Mutating a nanobody against a Bacillaceae endonuclease/exonuclease/phosphatase family protein

Our starting design is a 120-residue nanobody that sets all three CDR loops and part of its framework against an endonuclease/exonuclease/phosphatase family protein from Bacillaceae, possibly just one domain of it.

Target: MNNFAKKNVNNKAVILGDYNTGLSEDAQGVPFYGMEFMRNLLDLGWIDTWRYTHGNFSGYSWYSTKGNGFRIDHVFASPILYEVILESYFSHQERMSKISDHSVLIVELAI

Starting design: DVQLVESGGGLVQAGGSLGLSCAASGTIDGYNVMGWYRQAPGKQREMVATSGKLGRTNYADSAKGRFTISRDNAKNTVYLQMNSLKPEDTAVYYCNYYQYPPGRPPEDYWGQGTQVTVSS

This is the structural model for those sequences.
């Protein structure tokens, strides 16, 4: 992941999936293990598409059995995509209907 | 750096209205989201409303229908019009400025807070 991120930071690229981590603001409960990975992506210039569109607004893709929310599904866009990020949102229908235990992260780009 | 200047808090009776404003100055670089958050005594800080530079707005359920966020991009200023105020709206209201500069990590700035007190 880190090697791919360094190689592709100057290309049109996205990195997506369930990272099973985030930053402090992405967790309602126990702090994440591995937050350094997310900081390294940001330091390289990768764009957290959720935060780009929502700032500090809290959104969560997964909930613990205690009901605490966690944002652990992310799409990072390379810097060259900066001006073409149109939308980022979670579809919660899939999680609430129990088709998945995660909400679906949707990102729209103008390519 | 970005500085935030908040104004508009105060004491108001239930059912009344207040307007808050927050002006951002300094290095304004890139797309940003401005918003209002509040913290009542003994409670965690919570989002009230946010407004993105591209026009997206979000509201907490407790604010929908009563509060309106707006912004003036030329002045880098965000406003919160609060109507039909209730005693449970009593809190310190904080302005937030979240800036995403091109090619650099996001930057997060908070105001000093303004007290809103709603008496019954």
């Amino acid at each position: 992941m880190n090697n791919f991120a360094k190689k592709n930071v100057n290309n049109k690229a996205v990195i997506l999936g369930d990272y099973n981590t985030g930053l402090s603001e992405d967790a309602q409960g126990v702090p994440f293990y591995g937050m350094e990975f997310m900081r390294n992506l940001l330091d390289l210039g990768w764009i957290d598409t959720w935060r780009y569109t929502h700032g500090n607004f809290s959104g969560y893709s997964w909930y613990s059995t205690k009901g605490n929310g966690f944002r652990i599904d992310h799409v990072f866009a390379s810097p060259i995509l900066y001006e073409v990020i149109l939308e980022s949102y979670f579809s919660h229908q899939e999680r609430m209907s129990k088709i998945s235990d995660h909400s679906v992260l949707i990102v729209e780009l103008a390519i | 750096d970005v500085q935030l200047v908040e104004s508009g808090g105060g004491l108001v009776q239930a059912g009344g209205s207040l307007g808050l404003s927050c002006a951002a100055s300094g290095t304004i670089d890139g797309y940003n989201v401005m918003g209002w958050y509040r913290q009542a005594p003994g409670k965690q800080r919570e989002m009230v409303a946010t407004s993105g530079k591209l026009g997206r707005t979000n509201y907490a359920d407790s604010a929908k229908g009563r509060f309106t966020i707006s912004r003036d991009n030329a002045k880098n200023t965000v406003y919160l019009q609060m109507n039909s105020l209730k005693p449970e709206d009593t809190a310190v209201y904080y302005c937030n400025y979240y800036q995403y500069p091109p090619g650099r990590p996001p930057e997060d700035y908070w105001g000093q807070g303004t007290q809103v007190t709603v008496s019954s």

Numbering is sequential along each chain. The binder's Y31 and Y100 lie against the target's helical Y52 and Y82. Binder Y37, N96, Y98 and D108 gather around N56 in a target loop, binder M47 and N58 flank the neighbouring F57, and binder R56 forms a salt bridge with E87 on a target strand.

Every structure and binding outcome here comes from prediction, not measurement. Each design mutates the current lead, the best one so far.

1. Problem: Is the Y31N variant predicted to bind less or more avidly than the starting design? Solution: More avidly, and it becomes the current lead. In CDR1, tyrosine rested against target Y52 and Y82. Asparagine gives up packing against Y82 but keeps the backbone hydrogen bond to it, stays against Y52 and adds a hydrogen bond to Y52's backbone. A short amide probably suits this exposed stretch of main chain.

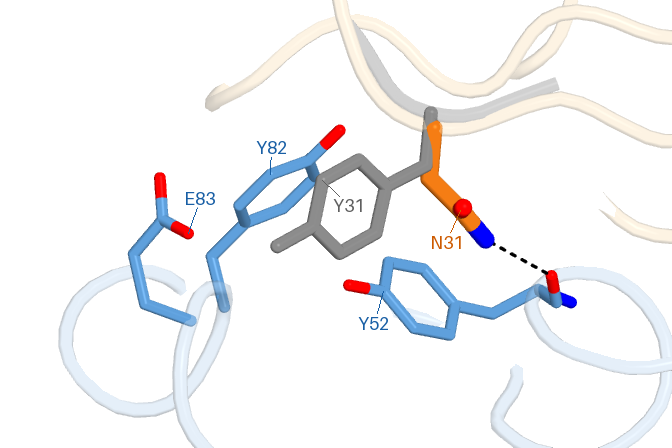
Y31N beside target Y52, Y82 and E83, with the old side chain gray, the new one orange and the target's residues blue. The close-ups each come from a single predicted structure, whose polar contacts are dashed; the description keeps to bonds found in a majority of the models.

2. Problem: Is Y100D+P101R+P102F+D108T predicted to bind more strongly? Solution: No, far more weakly. The model cannot place this variant reliably. In CDR3, Y100 covered target I47, R51 and Y52, P102 leaned on target Y82, and D108 hydrogen-bonded to target N56. Losing those side chains, along with the stiffness of two prolines, could be the cause, but no single mutation can be blamed.

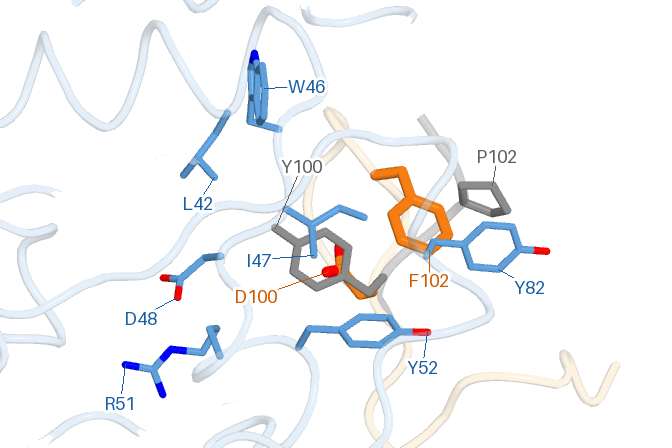
Y100D and P102F with target I47, R51, Y52 and Y82.

3. Problem: If we swap in G52W+N58D+G103A, does the modelled hold change? Solution: Yes, it weakens sharply, leaving no dependable arrangement. Binder G52 in CDR2 had no steady contact, N58 lay against target F57, and G103 in CDR3 grazed target G45. Replacing glycines adds bulk and restricts the backbone, but these sparse contacts don't explain the result.

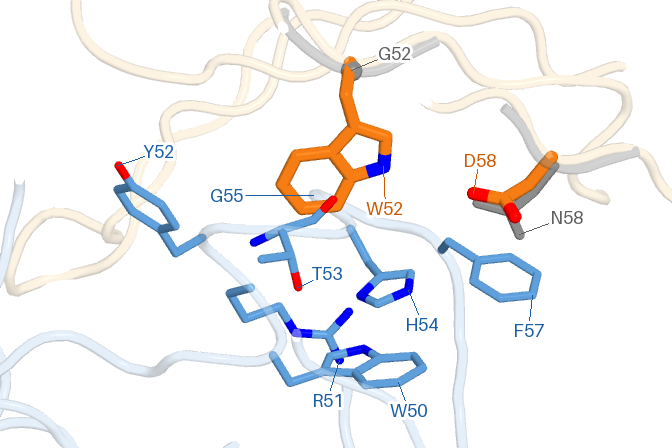
G52W and N58D laid onto the earlier design's pose, near target Y52, T53, H54 and F57.

4. Problem: Would G30M+N31L+Y98Q+P101K bind any differently in the prediction? Solution: Yes, much more weakly, and where it sits is uncertain. Leucine cannot make binder N31's side-chain hydrogen bond, and glutamine lacks the ring that binder Y98 laid across target R51, G55 and N56. Either loss might matter, while binder G30 and P101 only skimmed target Y82.

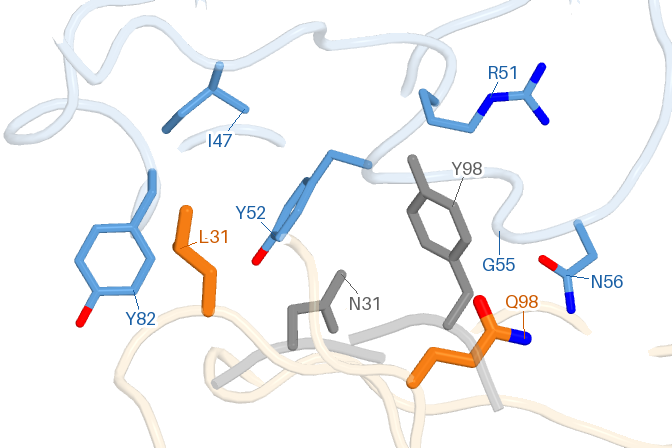
Y98Q and N31L with target R51, Y52, G55, N56 and Y82.

5. Problem: Is N58D+P105R+E107K+D108N favourable or unfavourable for predicted binding? Solution: Neither; it looks neutral, and the lead stays. Binder D58 remains against target F57 and adds a hydrogen bond to H54. Binder R105 keeps proline's contact with target L42 and forms a salt bridge with D43. However, binder N108 loses the hydrogen bond to target N56, and position 107 still has no steady partner. Gains and losses may cancel.

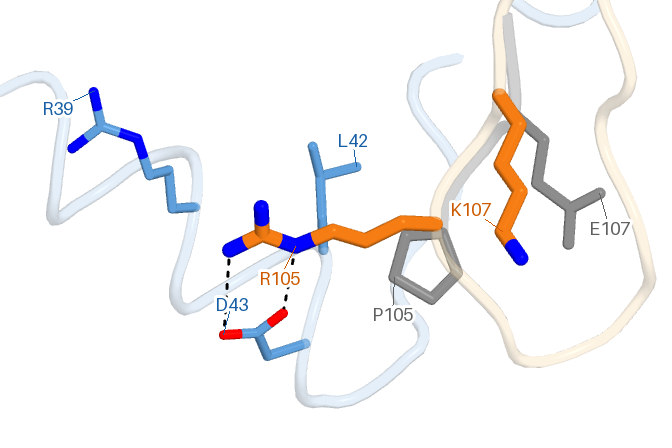
P105R and E107K with target R39, L42 and D43.

6. Problem: Would you expect P101L to help the binder engage? Solution: No, it should hinder engagement badly. Proline and leucine both just brush target Y82, so the changes lie elsewhere. Binder N31 loses its backbone-mediated hydrogen bonds with target Y52 and Y82 and contacts both differently, while binder D29 gains a bond to Y82. Removing a CDR3 proline may shift how neighbouring CDR1 sits.

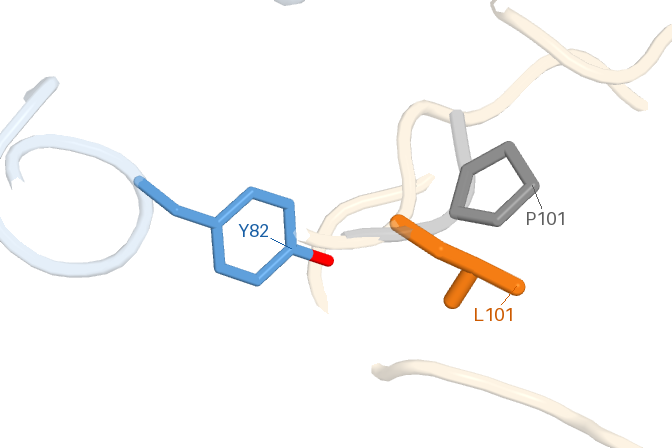
P101L next to target Y82.

7. Problem: Does Y98L bind less or more avidly in the model? Solution: Far less avidly, with no trustworthy placement. This lone mutation removes the binder's ring from target R51, G55 and N56. Glycine has no side chain, so that surface probably welcomes a flat aromatic face, which branched leucine cannot supply.

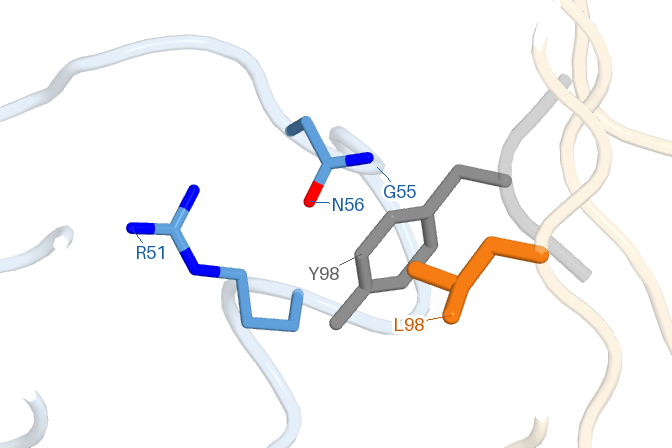
Y98L with target R51, G55 and N56.

8. Problem: Is G52W+Y98F+Q99L predicted to bind more strongly? Solution: Yes, and all three mutations enter the current lead. Where glycine had no steady contact, binder W52 nestles against target Y52, T53 and L86 and hydrogen-bonds to the backbone of Y52. Binder F98 keeps tyrosine's packing, suggesting the hydroxyl is dispensable, and position 99 stays clear of the target. Binder V33 also reaches target T53. Tryptophan is a plausible contributor, though it is not isolated and also appeared in design 3.

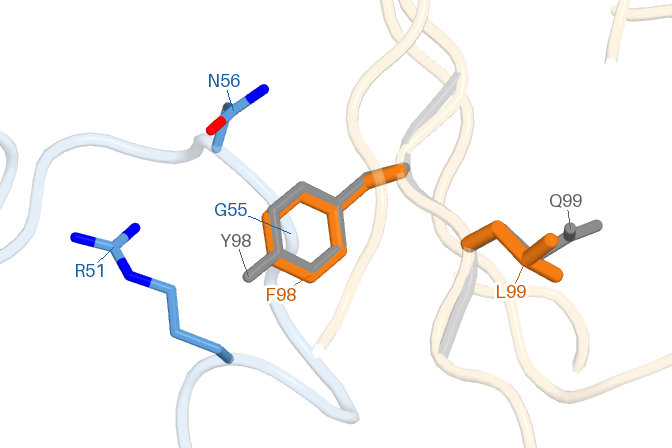
Y98F and Q99L with target R51, G55 and N56.

9. Problem: If we swap in T50S, does the predicted hold change? Solution: Not really, so the lead is unchanged. Serine in CDR2 touches target F57 just as threonine did, and framework M47 picks up target S58. Threonine's extra methyl seems to contribute little.

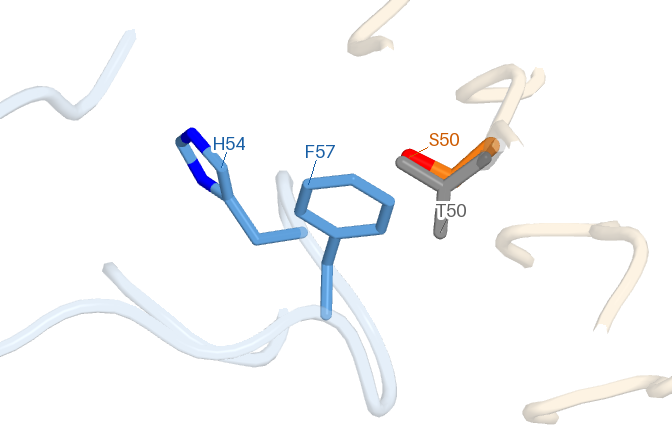
T50S near target H54 and F57.

10. Problem: Would N31R+W52S+P101L bind any differently in the model? Solution: Yes, more weakly. Binder R31 is well connected, contacting target Y52 and Y82 and hydrogen-bonding to the backbone of E83 and I85. But binder S52 only grazes target T53, surrendering tryptophan's broad contact, and L101 still hardly meets target Y82. Binder Y37 also loses its bond to target N56, and P105 leaves target L42. The new polar contacts apparently do not cover the losses.

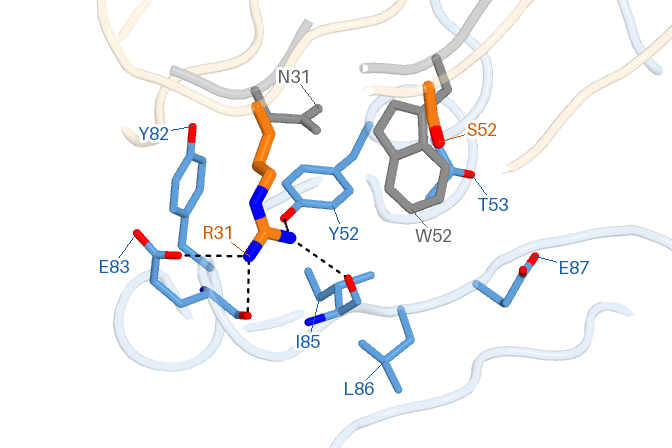
N31R and W52S with target Y52, T53, Y82, E83, I85 and L86.

11. Problem: Is N96K+F98L+G103P favourable or unfavourable in the prediction? Solution: Strongly unfavourable; no convincing complex emerges. A long, charged lysine replaces the binder asparagine that hydrogen-bonded to target N56, and proline constrains CDR3 near target G45. Binder position 98 again loses its ring, echoing design 7, although the other mutations may share the blame.

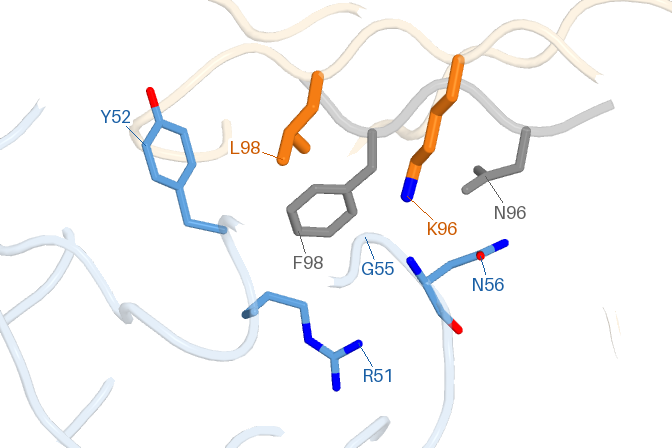
F98L and N96K with target R51, Y52, G55 and N56.

12. Problem: Would you expect G30R to help engagement? Solution: No, it should hinder it. Arginine lies against target Y82, which glycine only skimmed. Yet binder N31 and W52 both lose their hydrogen bonds to the backbone of target Y52, and binder R56 slips off target H54. Glycine's small size or flexibility may let CDR1 settle properly.

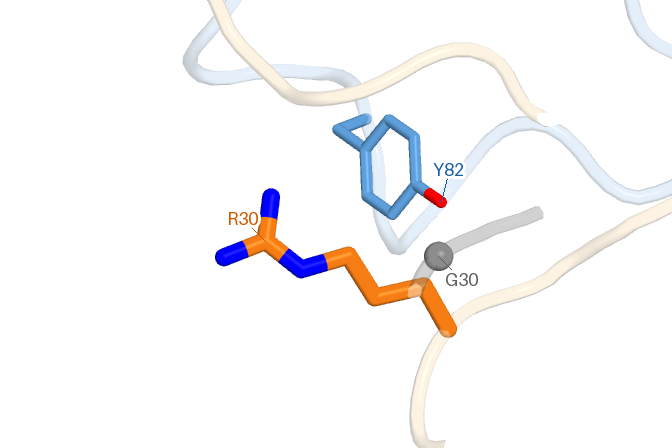
G30R next to target Y82.

13. Problem: Is T50S+N58D+P101L+G103A predicted to bind less or more avidly? Solution: More avidly, making it the current lead. Binder S50 and D58 keep target F57 covered, and D58 adds a hydrogen bond to target H54. L101 and A103 touch the target only lightly. Binder W52 now bonds to the backbone of target L86 and M47 reaches target S58. Binder N31 trades its backbone-mediated bonds for another bond to target Y52, while Y37 loses its bond to target N56.

No one mutation earns the credit. T50S alone was neutral, P101L alone was very damaging, and this lead contains all of design 3's mutations. Their effects evidently depend on context.

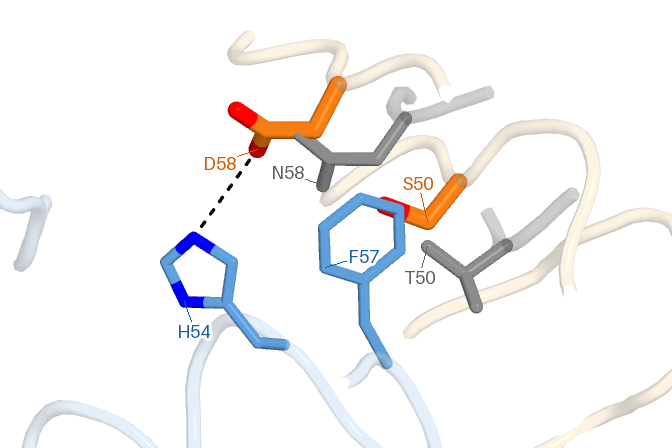
N58D and T50S with target H54 and F57.

14. Problem: Is V33Q+Y100N+L101I predicted to bind more strongly? Solution: No, much more weakly, and its position is unresolved. Compact binder V33 sat against target T53, H54 and G55, where a longer, polar glutamine may not fit. Asparagine also cannot span the target surface under binder Y100, while position 101 had little contact to lose. These effects cannot be separated.

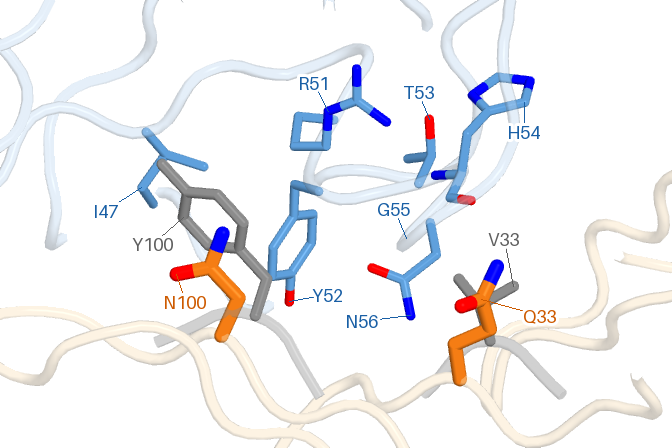
Y100N and V33Q with target I47, R51, Y52, T53, H54 and G55.

15. Problem: If we swap in S50G+D58E+F98Y+Y100G, does the modelled hold change? Solution: Not really, and the lead stands. Binder G100 retains only the backbone hydrogen bond to target Y82, G50 nearly lets go of target F57, and N31 leaves target Y52. Binder Y98 still covers target G55 and N56, though not R51. Binder E58 keeps aspartate's contacts and adds packing against target H54, and binder R56 presses against target E87. Those small gains don't fully explain the tie, but tyrosine at 100 is not indispensable here.

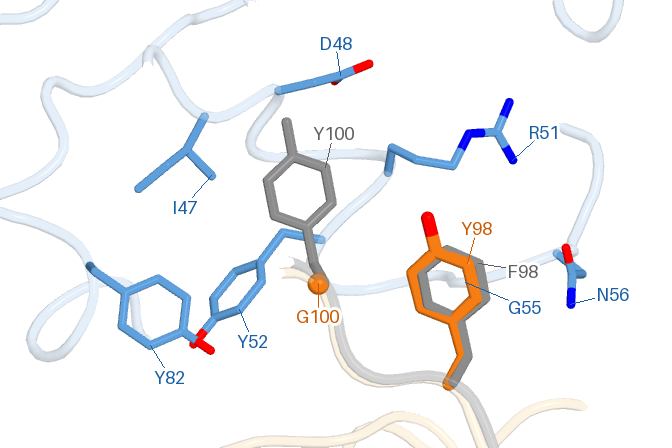
Y100G and F98Y with target I47, D48, R51, Y52, G55, N56 and Y82.

16. Problem: Would D58S+F98I+Y100L+A103Y bind any differently in the prediction? Solution: Yes, far more weakly, with no reliable docking. The binder loses the carboxylate facing target H54, exchanges two rings for branched side chains and gains bulk near target L42, D43 and G45. Given designs 7 and 15, the missing ring at binder 98 is a likelier cause than the one at 100, though this remains an inference.

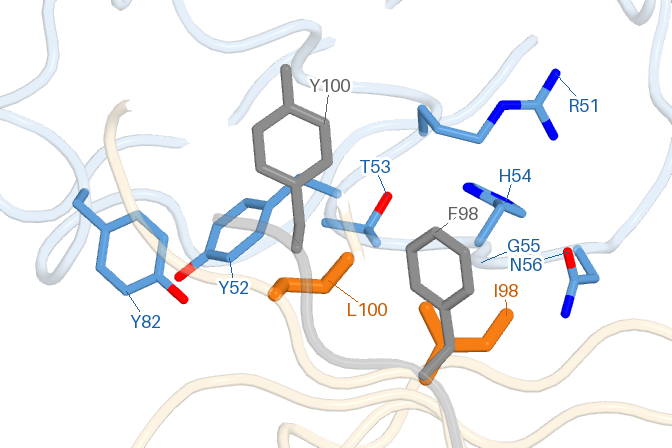
Y100L and F98I laid onto the earlier design's pose, near target R51, Y52, G55, N56 and Y82.

17. Problem: Is W52L+L54K+R56T+Y59P favourable or unfavourable for predicted binding? Solution: Unfavourable. In CDR2, L52 contacts target Y52, T53 and L86 but cannot make tryptophan's side-chain hydrogen bond. Binder K54 trades packing against target L86 for a salt bridge with E83. Binder T56 gives up the salt bridge to target E87 and contact with Y89, instead touching E87 and pairing backbones with L86. Binder P59 loses a faint contact with target F57. The replacements seem to be worth less overall.

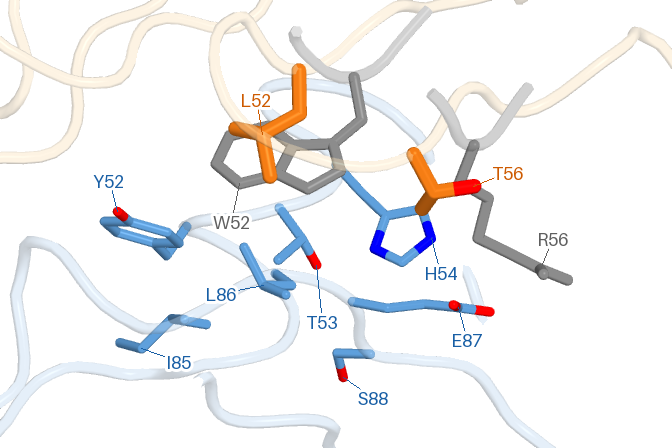
W52L and R56T with target Y52, T53, L86 and E87.

The overall best is design 13, which carries Y31N+T50S+G52W+N58D+Y98F+Q99L+P101L+G103A. Its interface is modelled with confidence, and it is predicted to bind far better than the start.

Final design: DVQLVESGGGLVQAGGSLGLSCAASGTIDGNNVMGWYRQAPGKQREMVASSWKLGRTDYADSAKGRFTISRDNAKNTVYLQMNSLKPEDTAVYYCNYFLYLPARPPEDYWGQGTQVTVSS

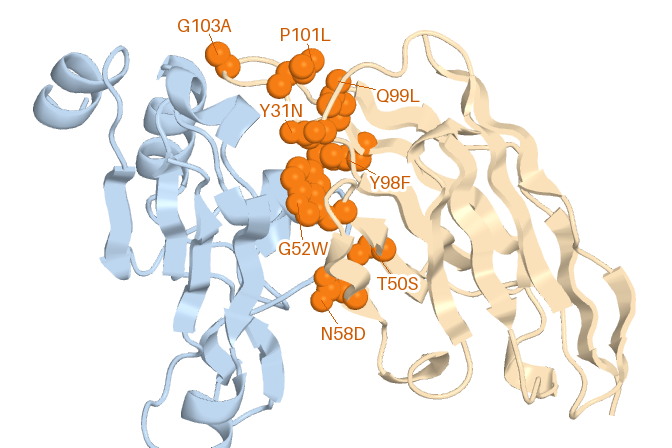
The final complex, with the target pale blue, the binder pale orange and the side chains that differ from the start as orange spheres.

So what does this target want? The predictions most clearly favor an aromatic ring, phenylalanine or tyrosine, at binder position 98, over target R51, G55 and N56. Every variant without one fared very poorly. They also favor a small amide at binder 31 beside target Y52 and, with less direct evidence, tryptophan at binder 52 between the target's helix and L86.

Around that core, the best model uses binder Y37, N96 and D108 at target N56, compact V33 against the target's T53 to G55, and M47 and S50 against target F57. An acidic side chain at binder 58 meets target H54, and binder R56 pairs with target E87. Binder Y100 and P102 cover the target's I47 and Y82 region, although one combination tolerates glycine at 100.

The predictions argue against branched aliphatic side chains at binder 98, arginine in place of G30, and assuming that P101L will carry over between backgrounds. They also give little reward for new salt bridges or hydrogen bonds that come at the cost of established contacts.